Designing an antibody against the repressor SdpR

The target is the transcriptional repressor SdpR from Pirellulaceae, or possibly one domain of it. The site spans helical surface, neighboring strands and their loops, and mixes charged with nonpolar side chains. The binder is an antibody Fv. All structures and binding outcomes here come from computation, and none from measurement.

Target sequence: MPPTSKSNDIFSAIAEPNRRGLVSLLARLGPMTVGAIVESTELSQPSVSKHLSVLFEVGVVSVDRQGKHRIYKLEAAKLKAVYDWSKSFESLWDHQLARIKTKAESRAFEARKNN

Starting antibody: VH: EVKLHQSGAELVNPGASVKISCKAPGYDLTKQYTEWVKQRPGHGLEWIGEIKPETGKTNYNEKFKDKATFTADTSSNTAYMQLSSLTSDDSAVYYCAKVRFSYWGQGTTVTVSS VL: DIELTQSPSSMYASLGERVTITCKASQDIDDELNWFQQKPGKSPKTLIYHASMLRDGVPSRFSGSGSGQDYSLIISSLEFEDMGIYYCLQDDSLPDTFGGGTKLELK

Folding the sequences together gives this model.
Amino acid sequence: MPPTSKSNDIFSAIAEPNRRGLVSLLARLGPMTVGAIVESTELSQPSVSKHLSVLFEVGVVSVDRQGKHRIYKLEAAKLKAVYDWSKSFESLWDHQLARIKTKAESRAFEARKNN
Amino acid sequence: EVKLHQSGAELVNPGASVKISCKAPGYDLTKQYTEWVKQRPGHGLEWIGEIKPETGKTNYNEKFKDKATFTADTSSNTAYMQLSSLTSDDSAVYYCAKVRFSYWGQGTTVTVSS
Amino acid sequence: DIELTQSPSSMYASLGERVTITCKASQDIDDELNWFQQKPGKSPKTLIYHASMLRDGVPSRFSGSGSGQDYSLIISSLEFEDMGIYYCLQDDSLPDTFGGGTKLELK
């Protein structure tokens, strides 16, 4: 079954392009404040704060509180559900084994004919 | 669905200590703060403080700094709150919560005998 | 500490009525305002986070609005199951603080 039925609803959280952009940014630059994220994107502070709240609710990001400041960190392990779902289709992309089997069967058939 | 399980009700004498546990079976939430909240009968909710199990970082409400002590055991995915020097004012239901209060435990009733 | 003042402290409302509960902060809390519902004998349940974001599984008749210091929880059409106590909480600045609560009863 696809992991989209899990209570965290991670697929909805990353469906929005700006939220995927924030995930990628945090993966590249490490933990960041909202201010630092705003400076690194074309998004307004209200938009960044809203997107981070959505990602936080599903656990894709975590927060560390230092006085008034919030430092957001990517929780990459939470993305495994997306990876596992995509990987479940891997056998549909790999037809190399079928081609190898066909060649082996053809060689065995030809060998029997020579007897 | 995440379910937080707290330890059972406590009936204790004044001056004693109790230790309340909060566990999230089947979910690794060690990177998320565990929040602790007090509710007395007929009163509202009071934030006691929080602990991030992974790092041991704590933030205490100053009101409870000398009353509550937070610890965590990441290997068992369990957070603890110890309440010391109990008085009748400490009789309350205590909740844990995680993911900025998105998931709540069932509550632990502490009754301090008068 | 940031003080949250909830209004009203209690109210009666009829089924189908639009209900508004307010929460005023003593300073700007940058939309870091959450709303909870607590039914008798039960743990609190989160309805709204970040002032206006509806949590999954919460009926669409609930909404949150506001900014700065002034926030509201709105129930567009009251249902029987909505009775209980409603709390706001700010988590903008430590320590986190709750409002005093609003008891909502069926008329």
């Amino acid at each position: 079954m696809p992991p989209t039925s899990k209570s965290n609803d991670i697929f909805s959280a990353i469906a929005e392009p700006n939220r995927r952009g924030l995930v990628s940014l945090l993966a590249r630059l490490g933990p960041m404040t909202v201010g630092a994220i705003v400076e690194s994107t074309e998004l307004s502070q209200p938009s960044v704060s809203k997107h981070l709240s959505v990602l936080f609710e599903v656990g894709v990001v975590s927060v560390d509180r230092q006085g008034k400041h919030r430092i957001y960190k990517l929780e990459a392990a939470k993305l495994k559900a997306v990876y596992d779902w995509s990987k479940s289709f891997e056998s549909l992309w790999d037809h190399q084994l079928a081609r190898i089997k066909t060649k082996a069967e053809s060689r065995a058939f030809e060998a029997r004919k020579n007897n | 669905e995440v379910k937080l399980h707290q330890s059972g009700a406590e009936l204790v004498n004044p001056g004693a200590s109790v230790k309340i546990s909060c566990k999230a079976p089947g979910y690794d939430l060690t990177k998320q703060y565990t929040e602790w909240v007090k509710q007395r009968p007929g009163h509202g909710l009071e934030w006691i403080g929080e602990i991030k199990p992974e790092t041991g970082k704590t933030n205490y409400n100053e009101k409870f700094k000398d009353k509550a002590t937070f610890t965590a055991d990441t290997s068992s995915n369990t957070a603890y709150m110890q309440l010391s020097s109990l008085t009748s004012d400490d009789s309350a239901v205590y909740y844990c919560a995680k993911v900025r209060f998105s998931y709540w435990g069932q509550g632990t009733t502490v009754t301090v005998s008068s | 500490d940031i003080e949250l003042t909830q209004s009203p402290s209690s109210m009666y409302a009829s089924l189908g009525e639009r209900v508004t509960i307010t929460c005023k902060a003593s300073q700007d809390i940058d939309d870091e305002l959450n709303w909870f519902q607590q039914k008798p004998g039960k743990s609190p349940k989160t309805l709204i986070y970040h002032a206006s974001m509806l949590r999954d599984g919460v009926p669409s008749r609930f909404s949150g609005s506001g900014s700065g210091q002034d926030y509201s929880l709105i129930i567009s059409s009251l249902e029987f199951e909505d009775m209980g106590i409603y709390y706001c909480l700010q988590d903008d600045s430590l320590p986190d603080t709750f409002g005093g609560g609003t008891k909502l009863e069926l008329k």

Numbering runs sequentially along each chain, without a standard antibody scheme. Antibody residues are marked heavy-chain or light-chain, and unmarked residues belong to the target.

Round 1 makes heavy-chain Y33H, in CDR-H1. The starting antibody has no reliable pose, so the tyrosine's contacts are unknown. The predicted effect on binding is favorable, and this design becomes the current lead. The histidine only grazes Val63 and Asp64, so its smaller ring may simply fit better beside this strand.

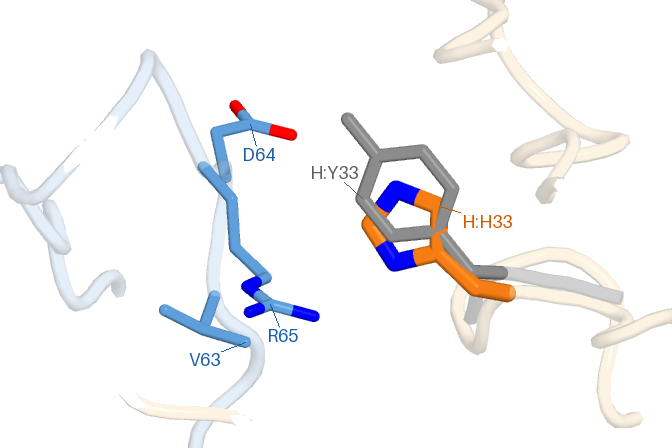
Heavy-chain Y33H beside Val63, Asp64 and Arg65, with the old side chain gray, the new one orange and target residues blue. These views use one predicted model apiece and draw its polar contacts as dashes; the discussion ignores those that don't recur across predictions.

Round 2 combines heavy-chain V99Q with light-chain D28L and S93A. The CDR-H3 valine rests against Phe56 and Glu57, the aspartate brushes Lys68, and the serine brushes Arg65, Gly67 and Lys68. The resulting binder is predicted to grip more firmly, and all three mutations are kept. The glutamine hydrogen-bonds to the backbone of Phe56 and Glu57, which valine's side chain cannot do. The leucine and alanine contribute little contact, and heavy-chain Lys31 loses a salt bridge to Glu75. The new hydrogen bonds are a plausible, though unisolated, cause.

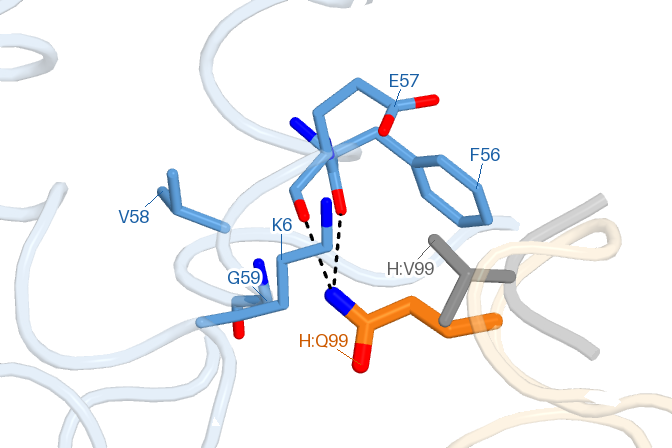
Heavy-chain V99Q near Phe56, Glu57, Val58 and Gly59.

Round 3 tries heavy-chain K52Y and S102W with light-chain R55K. The lysine forms a salt bridge with Asp64, the serine hydrogen-bonds to Glu57, and the arginine pairs with that same glutamate. Predicted binding is far worse, and the current lead stands. No reliable pose remains, perhaps because three polar links to acidic residues are disturbed together.

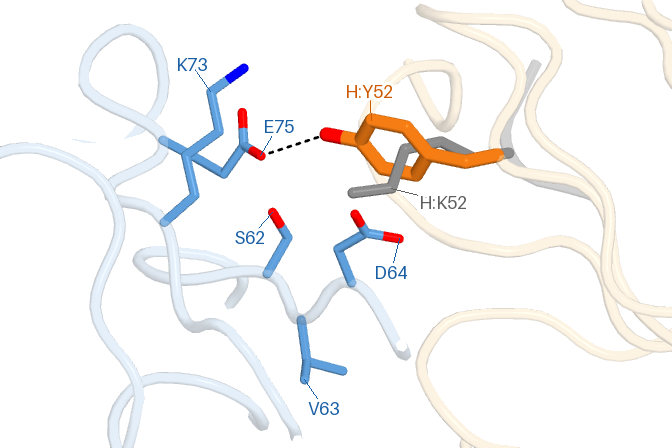
Heavy-chain K52Y near Ser62, Asp64 and Lys73.

Round 4 pairs heavy-chain S102F with light-chain R55K, again replacing two partners of Glu57. The computed effect is detrimental, so the pair is dropped. The phenylalanine lies against Phe56 and Glu57, and light-chain Tyr49 gains a hydrogen bond to Glu57, but the lysine hardly reaches it. Lysine keeps arginine's charge without its length or broad bonding group, and the missing salt bridge may outweigh the added packing.

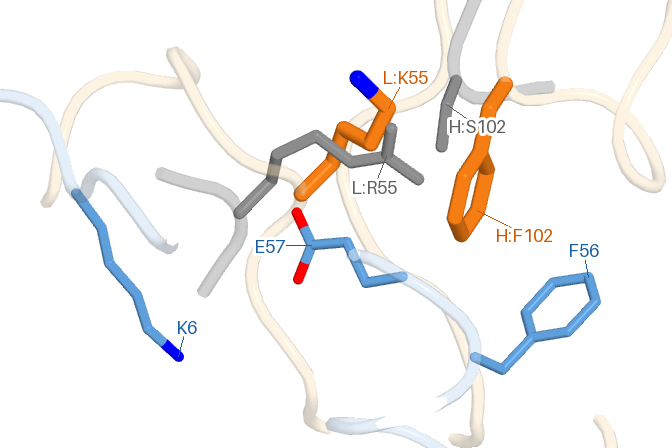
Heavy-chain S102F and light-chain R55K around Phe56 and Glu57.

Round 5 introduces heavy-chain N59Y and R100D with light-chain D91Y. The asparagine skims Arg65, while the arginine leans on Phe56, close to the like charges of Arg65 and Arg70. The CDR-L3 aspartate salt-bridges Arg70 and makes backbone hydrogen bonds with both target arginines. This binder is expected to hold far less firmly and is discarded. It has no dependable pose; removing an acid from such a basic patch is one likely cost.

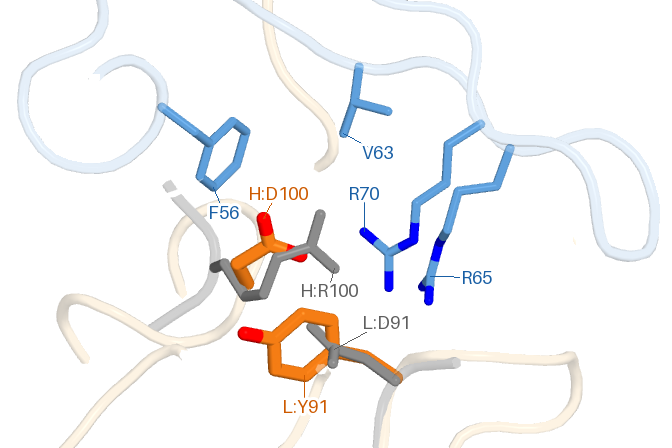
Heavy-chain R100D and light-chain D91Y near Phe56, Arg65 and Arg70, overlaid on the earlier design's pose.

Round 6 makes heavy-chain K31G and S102F with light-chain D56E. The lysine lies against Glu75, the serine bonds to Glu57, and the aspartate grazes Asp9. Modelled binding is better, and all three enter the current lead. The phenylalanine covers Phe56 and Glu57, this time with light-chain Arg55 retained. The glutamate reaches Ser7 and Asn8 and makes a backbone hydrogen bond with Glu57. The glycine touches little, but neighboring heavy-chain Gln32 settles against Ser62, and heavy-chain His33 bonds to the Val63 backbone. Losing the lysine may let CDR-H1 approach the strand, although the credit cannot be divided.

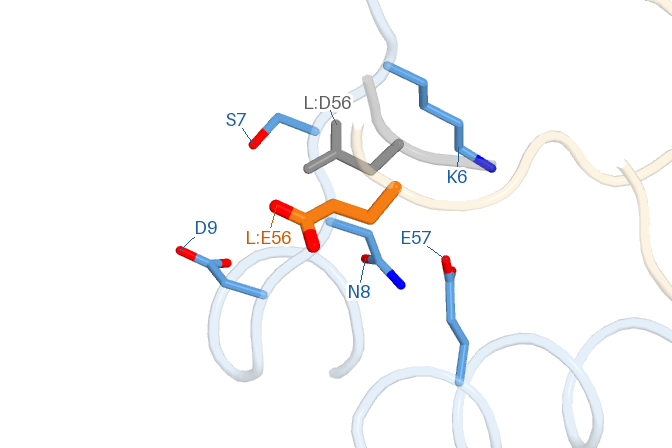
Light-chain D56E near Ser7, Asn8, Asp9 and Glu57.

Round 7 tests light-chain E32L, D91K and D96E. The first two acids form salt bridges with Arg70, and the third with Arg65. The predicted effect is strongly detrimental, and nothing is kept. No convincing pose emerges. Arg70 loses both partners and is offered a positive charge instead, which probably repels it.

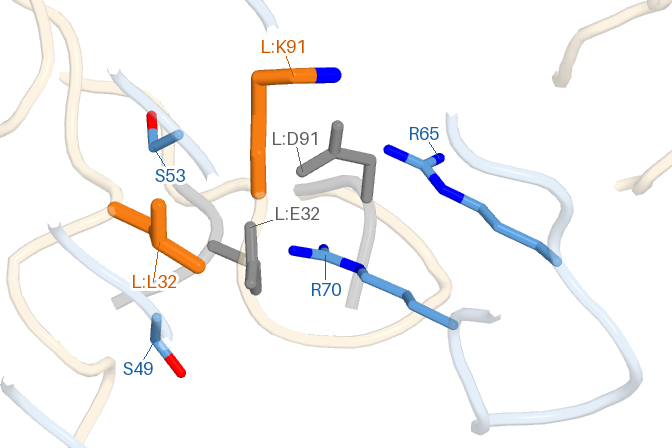
Light-chain D91K and E32L near Arg65 and Arg70.

Round 8 combines heavy-chain G31Y and E35D with light-chain E32D. The glycine brushes Ser62 and Glu75, the heavy-chain glutamate brushes Arg65, and the light-chain glutamate pairs with Arg70. The computed grip is much weaker, leaving the current lead in place. The tyrosine meets Glu75 and Lys78, but heavy-chain Gln32 loses its hold on Val61 and Ser62, suggesting that the ring displaces the loop. The shortened heavy-chain acid loses steady contact, while the light-chain one keeps its bridge.

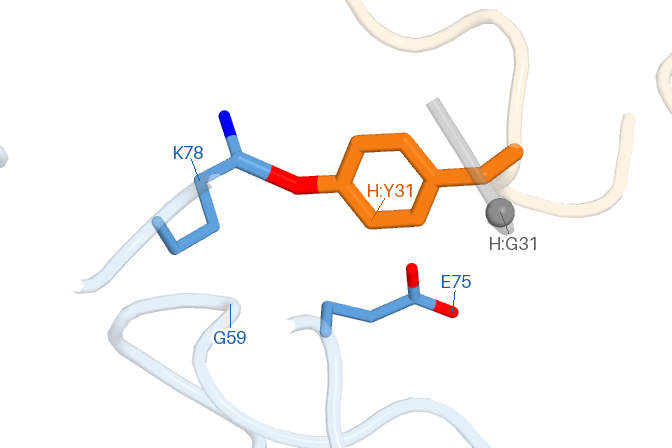
Heavy-chain G31Y near Glu75 and Lys78.

Round 9 makes light-chain Y49R, L54A and R55Y. The framework tyrosine lies against Ser53 and Glu57, hydrogen-bonding to the latter; the leucine touches Lys6; and the arginine salt-bridges Glu57. Binding is predicted to be far worse, and the set is rejected. The new arginine takes over the bridge but misses Ser53, the new tyrosine scarcely meets Glu57, and the alanine loses contact. Heavy-chain Phe102 also leaves Phe56. A relocated salt bridge apparently cannot replace the surrounding fit.

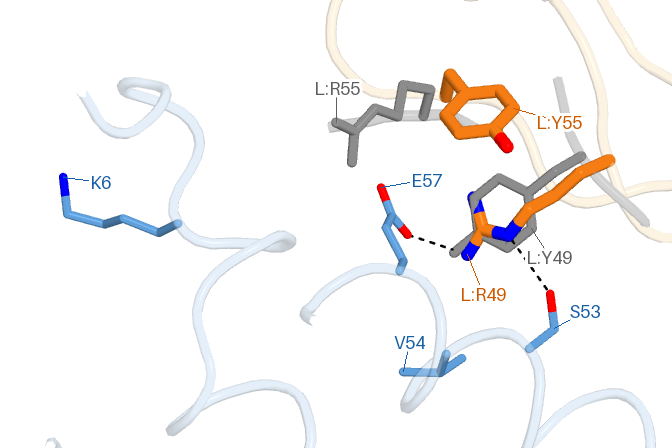
Light-chain Y49R and R55Y near Ser53, Val54 and Glu57.

Round 10 tries light-chain Y49A, H50D and D92Y. The tyrosine covers Ser53 and Glu57, the histidine covers Ser49, Lys50 and Ser53, and the aspartate grazes Arg70. The modelled effect is very unfavorable, so the current lead stays. There is no trustworthy pose, plausibly because two adjacent rings that cover the target helix are gone.

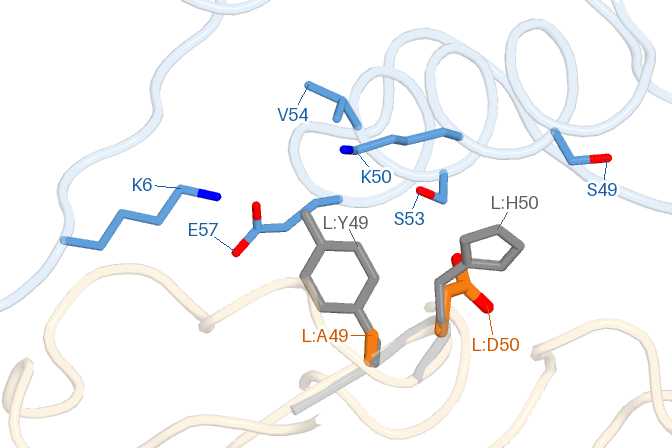
Light-chain H50D and Y49A near Ser49, Lys50, Ser53 and Glu57, overlaid on the earlier design's pose.

Round 11 pairs heavy-chain R100Q with light-chain Y49R. The arginine rests on Phe56 near Arg65, and the tyrosine contacts Ser53 and Glu57. This binder is expected to grip far less firmly and is set aside. Without a reliable pose the cause is uncertain, though Y49R is shared with round 9, again suggesting that the ring matters.

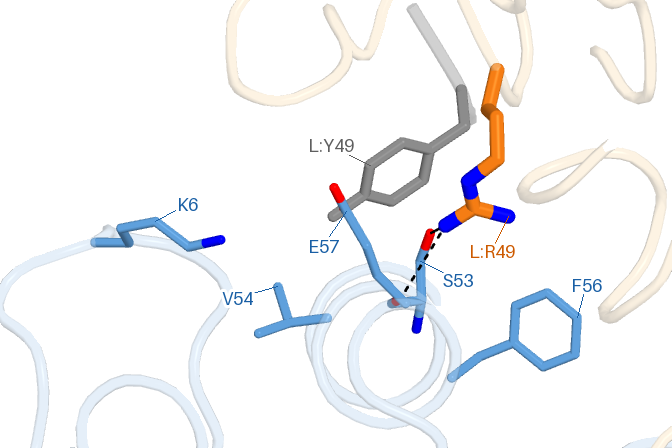
Light-chain Y49R near Ser53, Val54 and Glu57.

Round 12 makes heavy-chain D28A and R100G. The aspartate has a backbone hydrogen bond with Lys78, and the arginine sits between Phe56 and Arg65. Predicted binding is essentially unaffected, and the current lead is retained. The alanine preserves the backbone bond. The glycine gives up most contact with Phe56, and light-chain Tyr49 loses its hydrogen bond, but heavy-chain Glu35 gains a salt bridge with Arg65. These changes may roughly cancel.

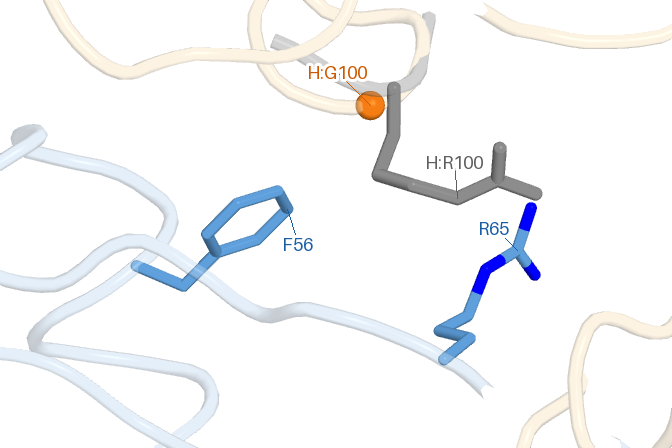
Heavy-chain R100G near Phe56 and Arg65.

Round 13 tests heavy-chain H33Y with light-chain E32D. The histidine bonds to the Val63 backbone and rests on Asp64, while the glutamate pairs with Arg70. The computed effect is strongly detrimental, and neither is kept. The aspartate still bridges Arg70, but the tyrosine bonds to Asp64 instead of Val63, and heavy-chain Asn59 loses its bond to the Arg65 backbone. Together with round 1, this suggests that histidine suits the strand better, though the shorter acid may share the blame.

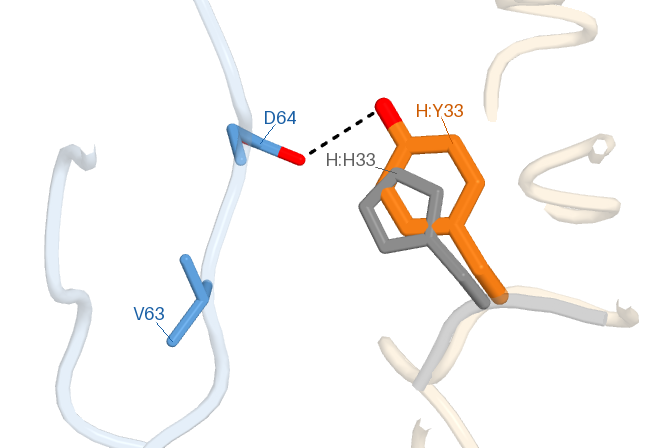
Heavy-chain H33Y beside Val63 and Asp64.

Round 14 introduces heavy-chain T30A and G31F with light-chain L54P. The threonine skims Glu75, the glycine skims Ser62 and Glu75, and the leucine touches Lys6. The predicted grip is much weaker, and the variant is dropped. The alanine and proline make little or no contact. The phenylalanine meets Glu75 and Lys78, and heavy-chain Gln32 again loses Val61 and Ser62. As in round 8, an added ring seems to cost its neighbor's contacts.

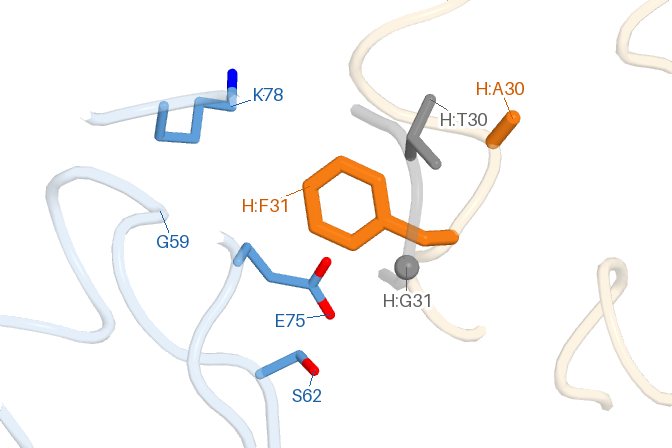
Heavy-chain G31F and T30A near Ser62, Glu75 and Lys78.

Round 15 makes only light-chain M53I, replacing a CDR-L2 methionine that lies against Lys50. Modelled binding is worse, so the current lead stands. The isoleucine also lies against Lys50, and the contacts do not explain the decline.

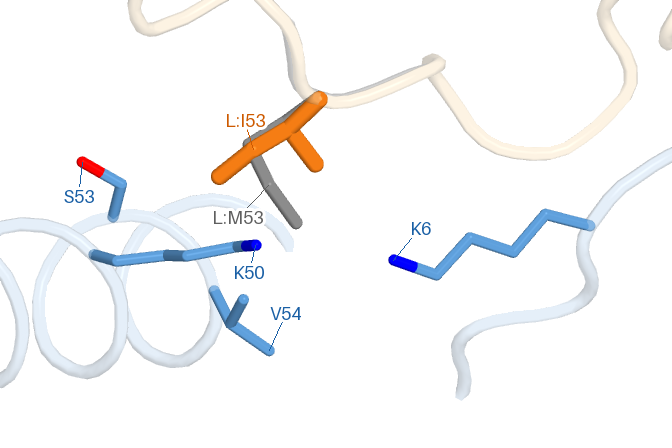
Light-chain M53I near Lys50, Ser53 and Val54.

Round 16 combines heavy-chain R100G with light-chain M53I, replacing the arginine on Phe56 and the methionine on Lys50. The predicted effect is favorable, and both join the current lead. Heavy-chain Glu35 again bridges Arg65, probably helped by removal of the nearby positive charge. The isoleucine stays on Lys50, light-chain Tyr49 adds Val54, and light-chain His50 bonds to Ser53, although two hydrogen bonds to Glu57 disappear. Neither mutation brought a gain in its earlier setting, so their value seems to depend on context.

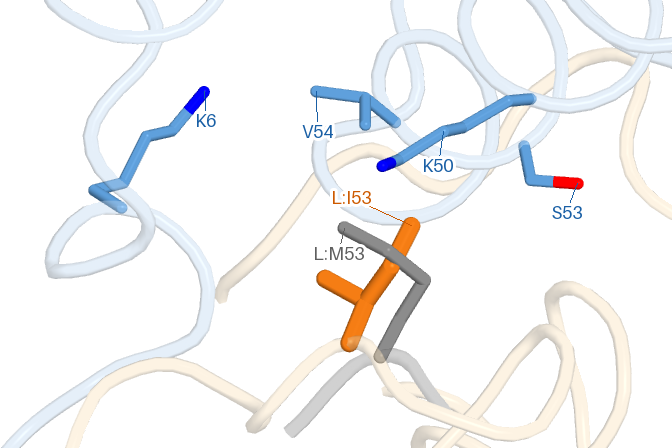
Light-chain M53I beside Lys6, Lys50, Ser53 and Val54.

Round 17 tries heavy-chain D28A with light-chain D30E and R55K. The heavy-chain aspartate has its backbone bond with Lys78, the light-chain aspartate bridges Lys68, and the arginine bridges Glu57. This binder is computed to hold far less firmly and is rejected. No reliable pose is found. Since D28A was tolerated in round 12, suspicion falls on the two salt bridges, whose geometry may change even though charge is conserved.

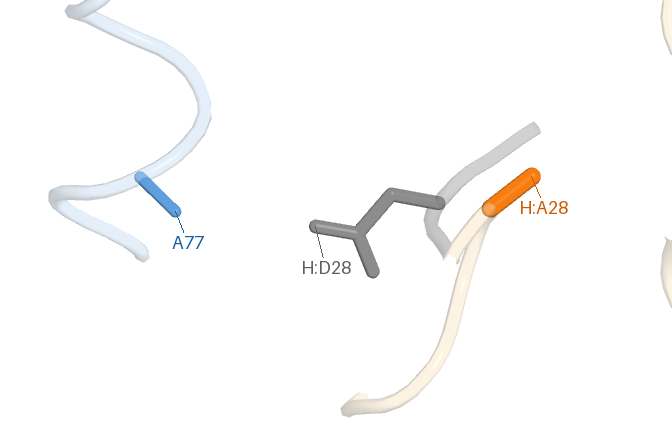
Heavy-chain D28A near Ala77, overlaid on the earlier design's pose.

Round 18 makes heavy-chain Y27N and F102L with light-chain Y49S. The heavy-chain tyrosine has no lasting contact, the phenylalanine covers Phe56 and Glu57, and the light-chain tyrosine covers Ser53, Val54 and Glu57. Predicted binding is worse, and none is kept. The asparagine stays clear of the target, the leucine touches only Glu57, and the serine offers just a hydrogen bond to it. Smaller side chains probably leave too much of the helix uncovered.

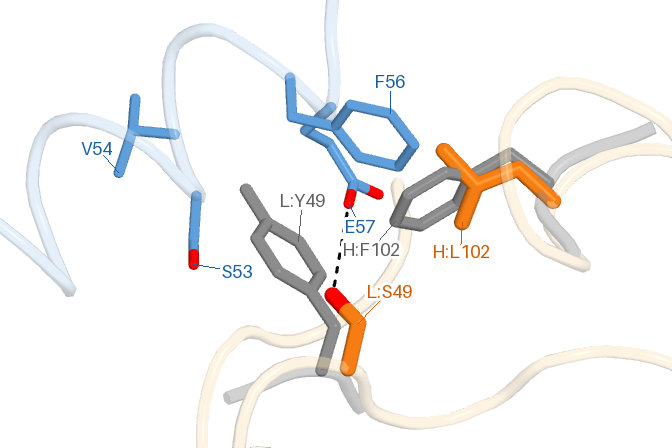
Light-chain Y49S and heavy-chain F102L near Ser53, Val54, Phe56 and Glu57.

The best design is the one from round 16, which has a confidently modelled interface and is predicted to bind far better than the start. It carries heavy-chain Y33H, K31G, V99Q, R100G and S102F, and light-chain D28L, M53I, D56E and S93A.

Final antibody: VH: EVKLHQSGAELVNPGASVKISCKAPGYDLTGQHTEWVKQRPGHGLEWIGEIKPETGKTNYNEKFKDKATFTADTSSNTAYMQLSSLTSDDSAVYYCAKQGFFYWGQGTTVTVSS VL: DIELTQSPSSMYASLGERVTITCKASQLIDDELNWFQQKPGKSPKTLIYHASILREGVPSRFSGSGSGQDYSLIISSLEFEDMGIYYCLQDDALPDTFGGGTKLELK

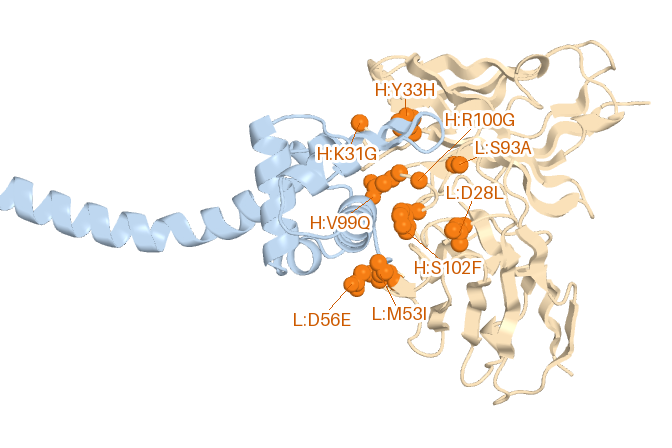
The final complex, with the target pale blue, the antibody pale orange and side chains that differ from the start as orange spheres.

For this target, the predictions favor rings over the helix from Ser49 to Glu57, supplied by light-chain Tyr49 and His50 and heavy-chain Phe102. Heavy-chain Gln99 bonds to the backbone there, and light-chain Arg55 pairs with Glu57. Along the strand, they favor backbone hydrogen bonds from heavy-chain Gln32, His33 and Asn59, with glycine at heavy-chain position 31 and heavy-chain Lys52 opposite Asp64.

The basic patch calls for acids: heavy-chain Glu35 and Glu50 and light-chain Asp96 for Arg65, light-chain Glu32 and Asp91 for Arg70, and light-chain Asp30 and Asp92 for Lys68. Though most changes were tested in groups, the predictions argue against positive charge facing that patch, large aromatic side chains at heavy-chain positions 31 and 33, removing the rings over the helix, and assuming that a same-charge substitution will preserve a salt bridge.